# Substitutions in a minibinder against a bacterial response regulatory domain-containing protein

## The starting design and its interface

The starting design was a 66-residue minibinder with two helices and a connecting loop, modelled against a bacterial response regulatory domain-containing protein. All structures and outcomes were computed, so statements about binding describe the predicted quality of the interface and were not tested by experiment.

Target sequence: MSVPYGPILVVEDVPHVLELLEVTLRFKGYPVITARNGEEALEQVAREKPALIIADILMPRMDGFAMAHHLRKDPLTRQIPIIFLSATYVTPEDKQFALSLGAVRFMEKPIDTEEFLLTVAEILTSGAPSLPPPMQEREFYQGYRERLEQKLRHKNTQILRTERLLASLPEEQKPAFEALLKSAIADRDEIQRELDQLLQILDEWKASPPPQD

Starting binder sequence: SVMPFREMSHEQKIANLQVALGVLEGMERDLLNAPNFDPDDPADKDMLELIRLQMVYVRDVRRALF

The two are predicted to dock like this:
């Protein structure tokens, strides 16, 4: 039975996790739409306003923080409740930033299916969430820069450790870790590109400060 | 190009998950047995936790498809 208040949008770049979340929700009768990153999520929201967004924080192209910021700035989407899924490496600063962007819940991976479904039901039956005021643009981009810099450091450490591991492994054990290394490098390059674009924006603001939002 | 998981048939999804689980189980074993593995190094701990998290999700998806 479809629920009366619109679909649940699941935003997750890892295919197995996306499938788990989708199947779990559909089994309970929730309508589900999906996205693999923040850019796709914003496109889905533009087509059909979801009743709830469930999003991984750490995603390529546009992560959950940038997605949430865009949604909170628009009065038409500002009130959509957002649950963030925390990755295995999430700092207290990431959690604080998520709360400042208006996350209504933070769930740690691996996800307990029963707890997840109870949380979804609770949020969908609750009244409008009490959200902080939308973050000012300068505050967002400064905080987001710090998050991207942390992501970059973490990814660089992962790359170095994977390279060291590969140097010690027999050839027959290398292929899976070589694939992991290749993926980590691609992720690092994407994070670096996003950080470069952000730093350019911040530099332009020092020369010509933006209007207050 | 590689077929996205969502476009796979039920049987293809099950086979894909079984192969993925086998690869992940091998990676866990190889990491734990690597000469330079350090259980107190945060990067090694994070790598092990990433592998184990993926195994949990693969097992959960497989269970959900049955």
């Amino acid at each position: 039975m479809s629920v009366p208040y619109g679909p649940i949008l699941v935003v997750e770049d890892v295919p197995h996790v996306l499938e788990l979340l989708e199947v779990t929700l559909r089994f309970k009768g929730y309508p589900v739409i999906t996205a693999r990153n923040g850019e796709e999520a914003l496109e889905q929201v533009a087509r059909e306003k979801p009743a709830l967004i469930i999003a991984d924080i750490l995603m390529p192209r546009m992560d959950g923080f940038a997605m949430a910021h865009h949604l909170r700035k628009d009065p038409l989407t500002r009130q959509i409740p957002i649950i963030f899924l925390s990755a295995t490496y999430v700092t207290p600063e990431d959690k604080q930033f998520a709360l400042s962007l208006g996350a209504v819940r933070f769930m740690e991976k691996p996800i307990d299916t029963e707890e997840f479904l109870l949380t979804v039901a609770e949020i969908l039956t609750s009244g409008a969430p009490s959200l902080p005021p939308p973050m000012q643009e300068r505050e967002f981009y400064q905080g987001y820069r710090e998050r991207l810099e942390q992501k970059l450091r973490h990814k660089n450490t992962q790359i170095l450790r994977t390279e060291r591991l590969l140097a010690s492994l027999p050839e027959e054990q290398k292929p899976a870790f070589e694939a992991l290394l290749k993926s980590a490098i691609a992720d690092r390059d994407e994070i670096q590109r996003e950080l470069d674009q952000l730093l350019q924006i911040l530099d332009e603001w020092k020369a010509s400060p933006p209007p207050q939002d | 190009s590689v077929m996205p998981f969502r476009e796979m048939s039920h049987e293809q999804k099950i086979a894909n998950l079984q192969v993925a689980l086998g690869v992940l189980e091998g990676m866990e074993r190889d990491l734990l047995n690597a000469p330079n593995f350090d259980p107190d190094d945060p990067a090694d701990k994070d790598m092990l936790e990433l592998i184990r998290l993926q195994m949990v999700y693969v097992r959960d998806v497989r269970r959900a498809l049955f």

The binder spanned two regions of the target. In the first, binder F5, L17, V58 and V61 gathered around target H16, to which binder N16 made a hydrogen bond. Binder K13 and R6 formed salt bridges with target E19 and E22, respectively, although R6 also lay near the like charge of target R26. Alongside, binder L53, V56 and Y57 covered the target loop containing K109 and P110.

In the second region, binder M27, D30, L31, A43, D46 and M47 rested against a largely helical surface running from target H154 to L180. Each mutant was made from, and compared with, the best design at that point, termed the incumbent. All substitutions were in the binder.

## The connecting loop and first helix

N36Y was predicted to weaken binding severely. Binder N36, in the loop, had only grazed target R164, L165 and S168, and with tyrosine the complex could not be modelled reliably. The ring may have been too bulky for this site, but the uncertain pose left the cause open.

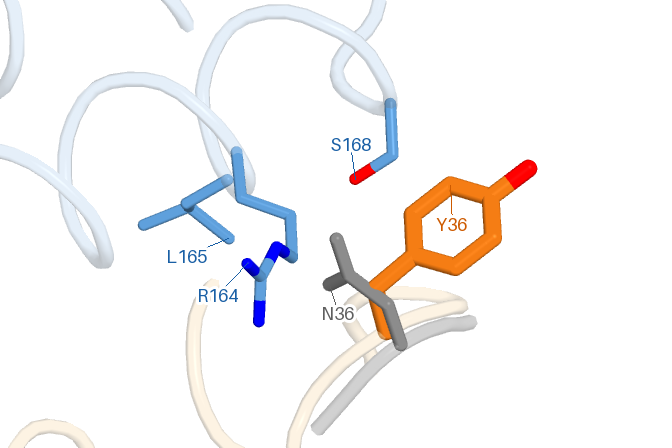
N36Y is overlaid on the earlier pose near target R164, L165 and S168, with the old side chain in gray, the new one in orange and target residues in blue. In every panel, a dashed line is a polar contact in that particular model; only those that persist from model to model count as bonds in the text.

L21M/F37Y was computed to be favorable and became the incumbent. Neither position 21 in the first helix nor position 37 in the loop touched the target consistently, before or after, and binder D46 lost its packing against target H154. The contacts did not explain the gain, and neither substitution could be credited alone.

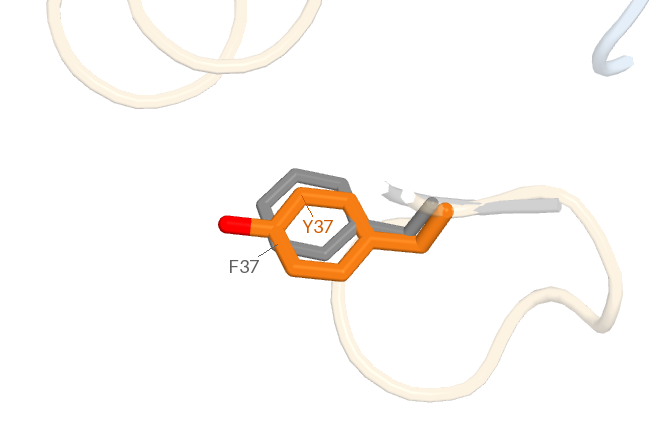
F37Y is shown, with no target residue near enough to be drawn.

With A20N, predicted affinity fell sharply. Binder A20, in the first helix, had made marginal contact with target H16, and the mutant had no dependable pose. A small side chain may be needed here, and the lower helix propensity of asparagine could also have contributed.

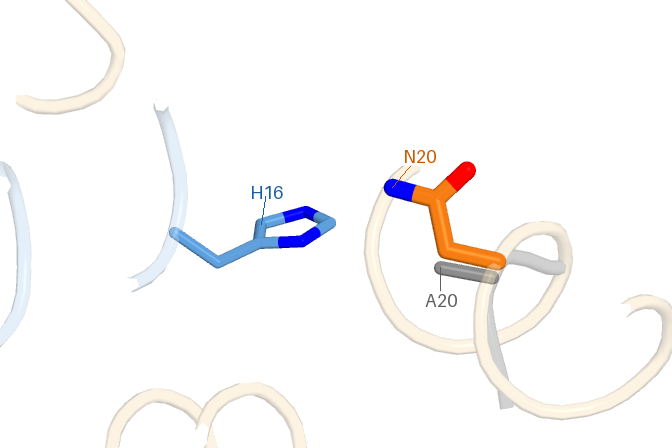
A20N is overlaid on the earlier pose beside target H16.

## The binding face of the second helix

A43E/Y57F was far inferior by the score. In the incumbent, binder A43 lay against target R161, and binder Y57 against target V17, K109 and P110. Glutamate could in principle pair with the arginine, but the mutant could not be placed with confidence, and the two substitutions could not be separated in this comparison.

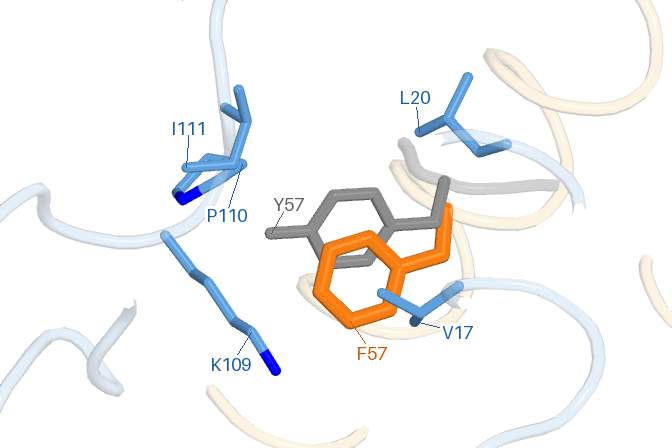
Y57F is shown with target V17, L20, K109, P110 and I111.

L53P was predicted to impair binding. The leucine had packed against target K109 and P110, whereas proline kept no stable contact. The pose shifted, and binder M47 exchanged target T162 for L180. Proline lacks a backbone amide hydrogen, so it probably disturbed the helix as well as removing a nonpolar contact.

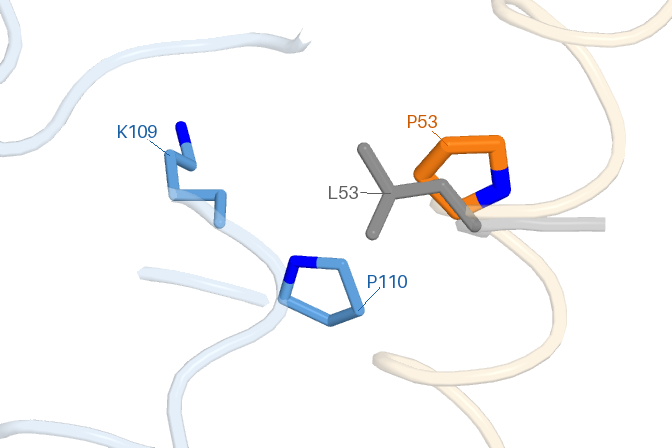
L53P is shown beside target K109 and P110.

L50Q was predicted to strengthen binding and was carried forward. The leucine had no consistent partner, while glutamine lightly touched target Q158; elsewhere, binder N36 gained a hydrogen bond to target S168. An amide may suit this polar neighborhood better than a hydrocarbon, although the benefit could have been indirect.

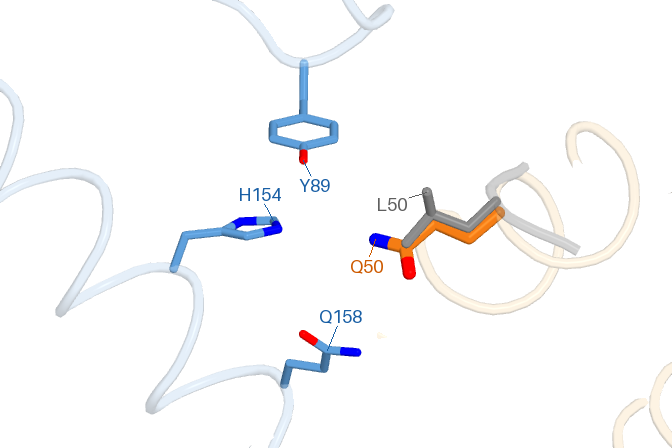
L50Q is shown with target Y89, H154 and Q158.

D46H was computed to be unfavorable. The aspartate had brushed target Y89 and H154, and histidine settled more closely against Y89. The extra packing perhaps failed to compensate for removing a carboxylate near target H154.

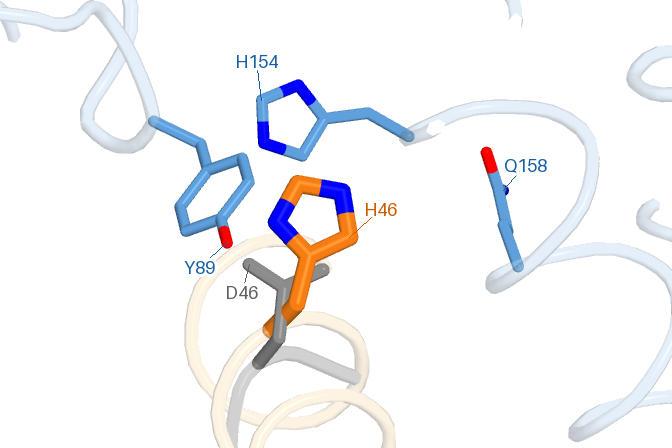
D46H is shown with target Y89, H154 and Q158.

Predicted affinity fell with D46L/L53Q. Binder L46 packed against target Y89 and H154, while binder Q53 made a hydrogen bond to the backbone of target K109 in place of the leucine's packing on K109 and P110. Either substitution could have been responsible, as both positions had already proved sensitive.

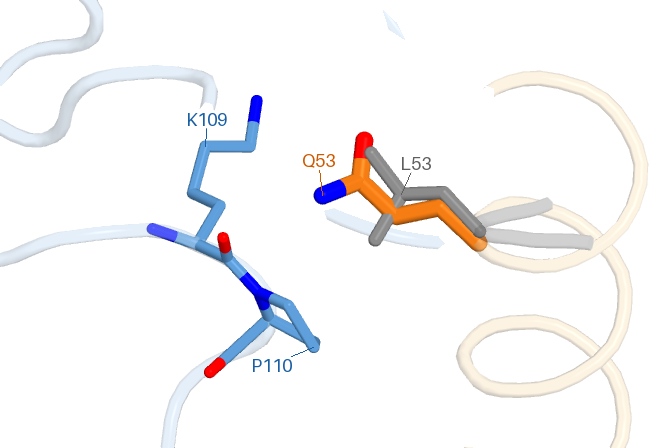
L53Q is shown beside target K109 and P110.

V61H was inferior by the score. Histidine retained the valine's contacts with target H16 and L20, added packing against target E19 and formed a hydrogen bond to the H16 backbone. However, binder M47 lost contact with target L165, and binder Y57 with target P110. Accommodating the larger ring may have loosened the fit elsewhere.

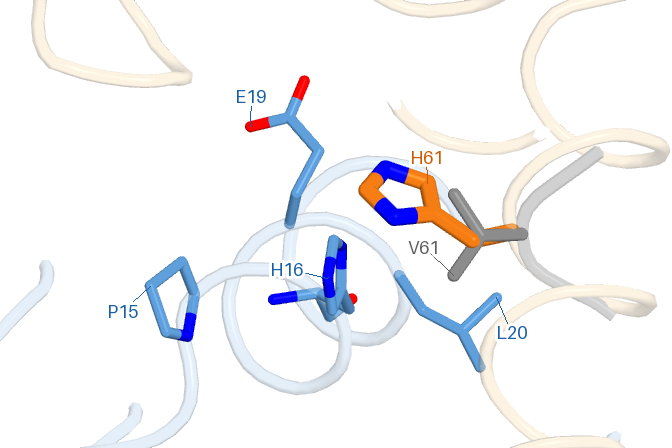
V61H is shown among target P15, H16, E19 and L20.

A43V was computed to be strongly unfavorable. Valine kept the alanine's contact with target R161 and also reached T157, but binder L31 and M47 both came away from target L165, and binder N36 lost its hydrogen bond to target S168. The branched side chain plausibly acted as a wedge where alanine had allowed a close approach.

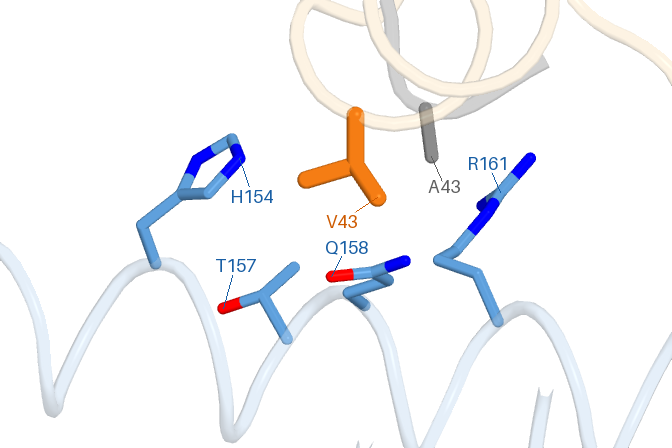
A43V is shown with target H154, T157, Q158 and R161.

Y57F on its own was predicted to weaken binding greatly. Of the tyrosine's contacts with target V17, K109 and P110, phenylalanine retained only K109. The residues differ by a hydroxyl, which suggested that a polar tip mattered here. This substitution might also have sufficed for the result of A43E/Y57F, leaving the effect of A43E unknown.

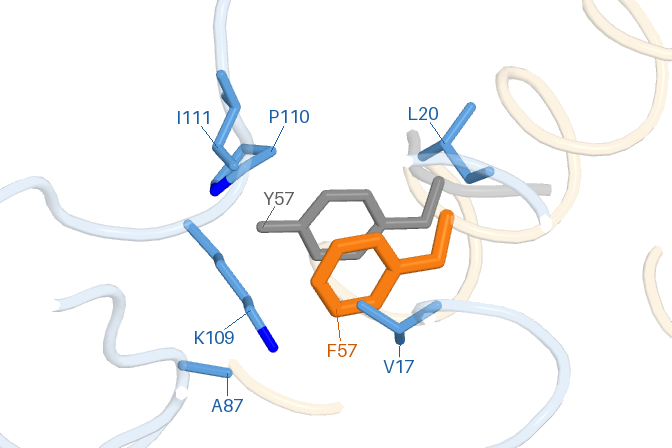
Y57F is shown with target V17, L20, A87, K109, P110 and I111.

## Helix positions facing target A176, H16 and V17

V23I left predicted affinity essentially unchanged and was not retained. Both side chains, in the first helix, only skimmed target A176, so the added carbon apparently found little to engage.

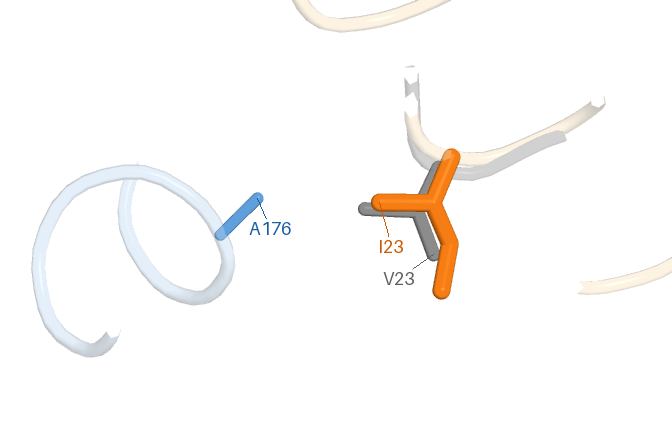
V23I is shown beside target A176.

L17V was comparable by the score, and the incumbent stood. Leucine in the first helix had packed against target H16, whereas the shorter valine scarcely reached it. This particular contact appeared dispensable, perhaps because other binder residues also surrounded the histidine.

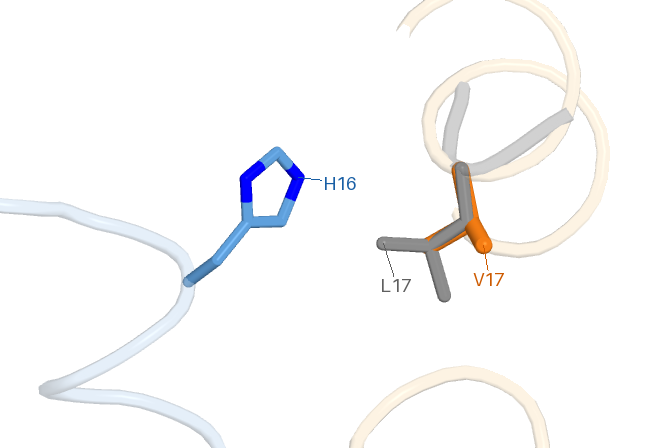
L17V is shown beside target H16.

Y57E was predicted to improve binding and became the incumbent. Glutamate kept the contact with target V17 but gave up the tyrosine's packing against target K109 and P110, so lost packing alone was an unlikely explanation for Y57F. Together, the variants suggested that this second-helix position preferred a polar end group to a purely nonpolar ring. Attraction to target K109 may have helped, although no salt bridge was seen.

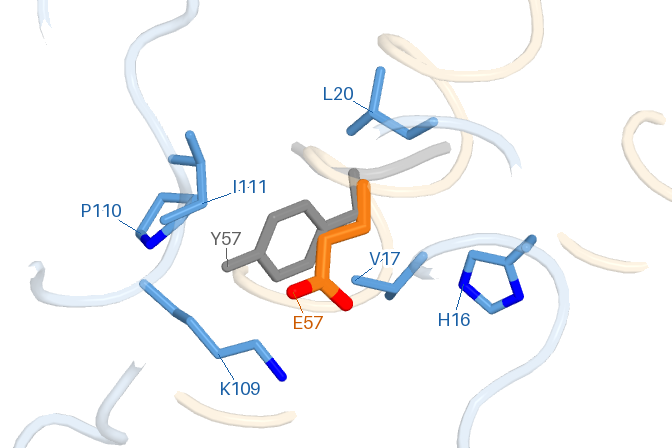
Y57E is shown with target H16, V17, L20, K109, P110 and I111.

## The loop beside target R161 to S168

P35N was computed to be roughly neutral and was not adopted. The proline had made glancing contact with target S168, and asparagine made no lasting contact, consistent with a peripheral position.

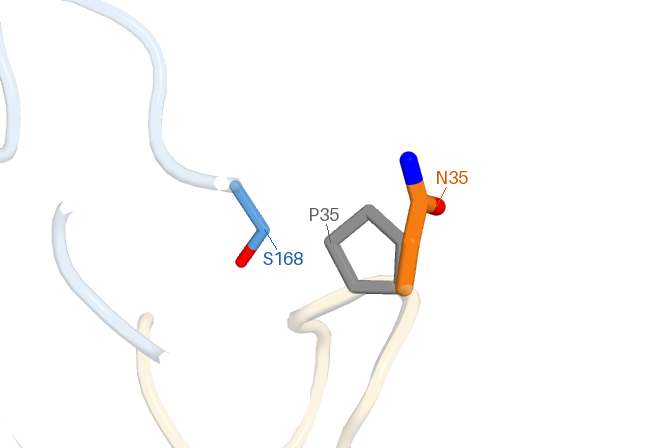
P35N is shown near target S168.

D41E was predicted to weaken binding. The aspartate had formed a salt bridge with target R164, whereas glutamate lay against target R161. Binder N36 lost its hydrogen bond to R161, and binder D44 its packing there. Farther away, binder M47 replaced M27 against target L180, and binder R6 approached the like-charged target R26. Although the charge was conserved, the extra methylene seemed to upset a closely fitted polar network.

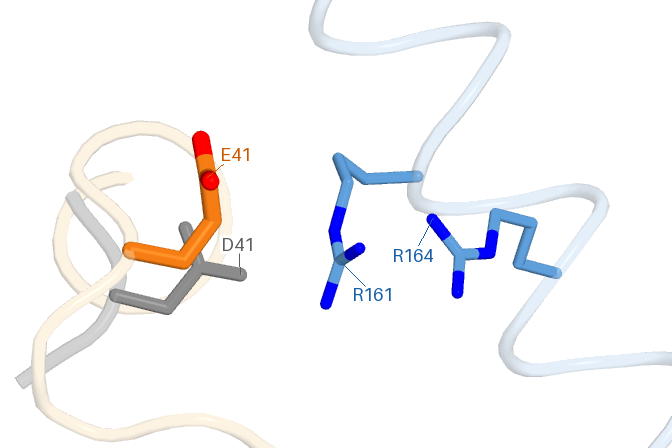
D41E is shown with target R161 and R164.

## The complete interface

The best design overall carried L21M/F37Y/L50Q/Y57E. It was far superior to the starting design by the score, and its interface was predicted with confidence.

Final binder sequence: SVMPFREMSHEQKIANLQVAMGVLEGMERDLLNAPNYDPDDPADKDMLEQIRLQMVEVRDVRRALF

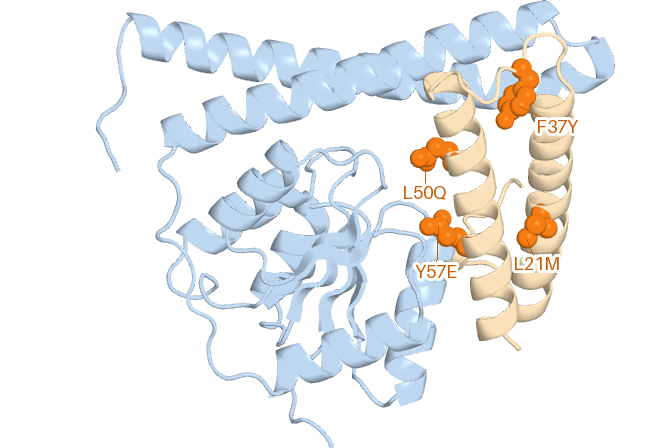
The final complex is shown with the target in pale blue, the binder in pale orange and the side chains that differ from the start as orange spheres.

Around target H16, E19 and L20, the predictions favored a design with nonpolar packing from binder F5, V58 and V61, supported by a salt bridge from binder K13 to target E19. Binder L53 and V56 covered the loop at target K109 and P110. At binder position 57, glutamate ranked above tyrosine, and tyrosine far above phenylalanine.

In the other region, binder M27, L31 and M47 covered the nonpolar surface that included target L165, F177 and L180. Polar contacts bordered this patch: binder D41 and D44 paired with target R164 and R161, respectively, binder N36 made hydrogen bonds to target R161, S168 and the R164 backbone, and binder D46 made one to target H154. The predictions favored keeping the short polar side chains at binder positions 36, 41 and 46, with glutamine at 50 and alanine at 20 and 43.

The predictions disfavored the larger residues tried at binder positions 20, 36, 41 and 61, valine at 43, proline at 53 and phenylalanine at 57, while tolerating the modest changes at 17, 23 and 35. Overall, they favored side chains that kept both regions seated over those that added a local contact at the expense of others.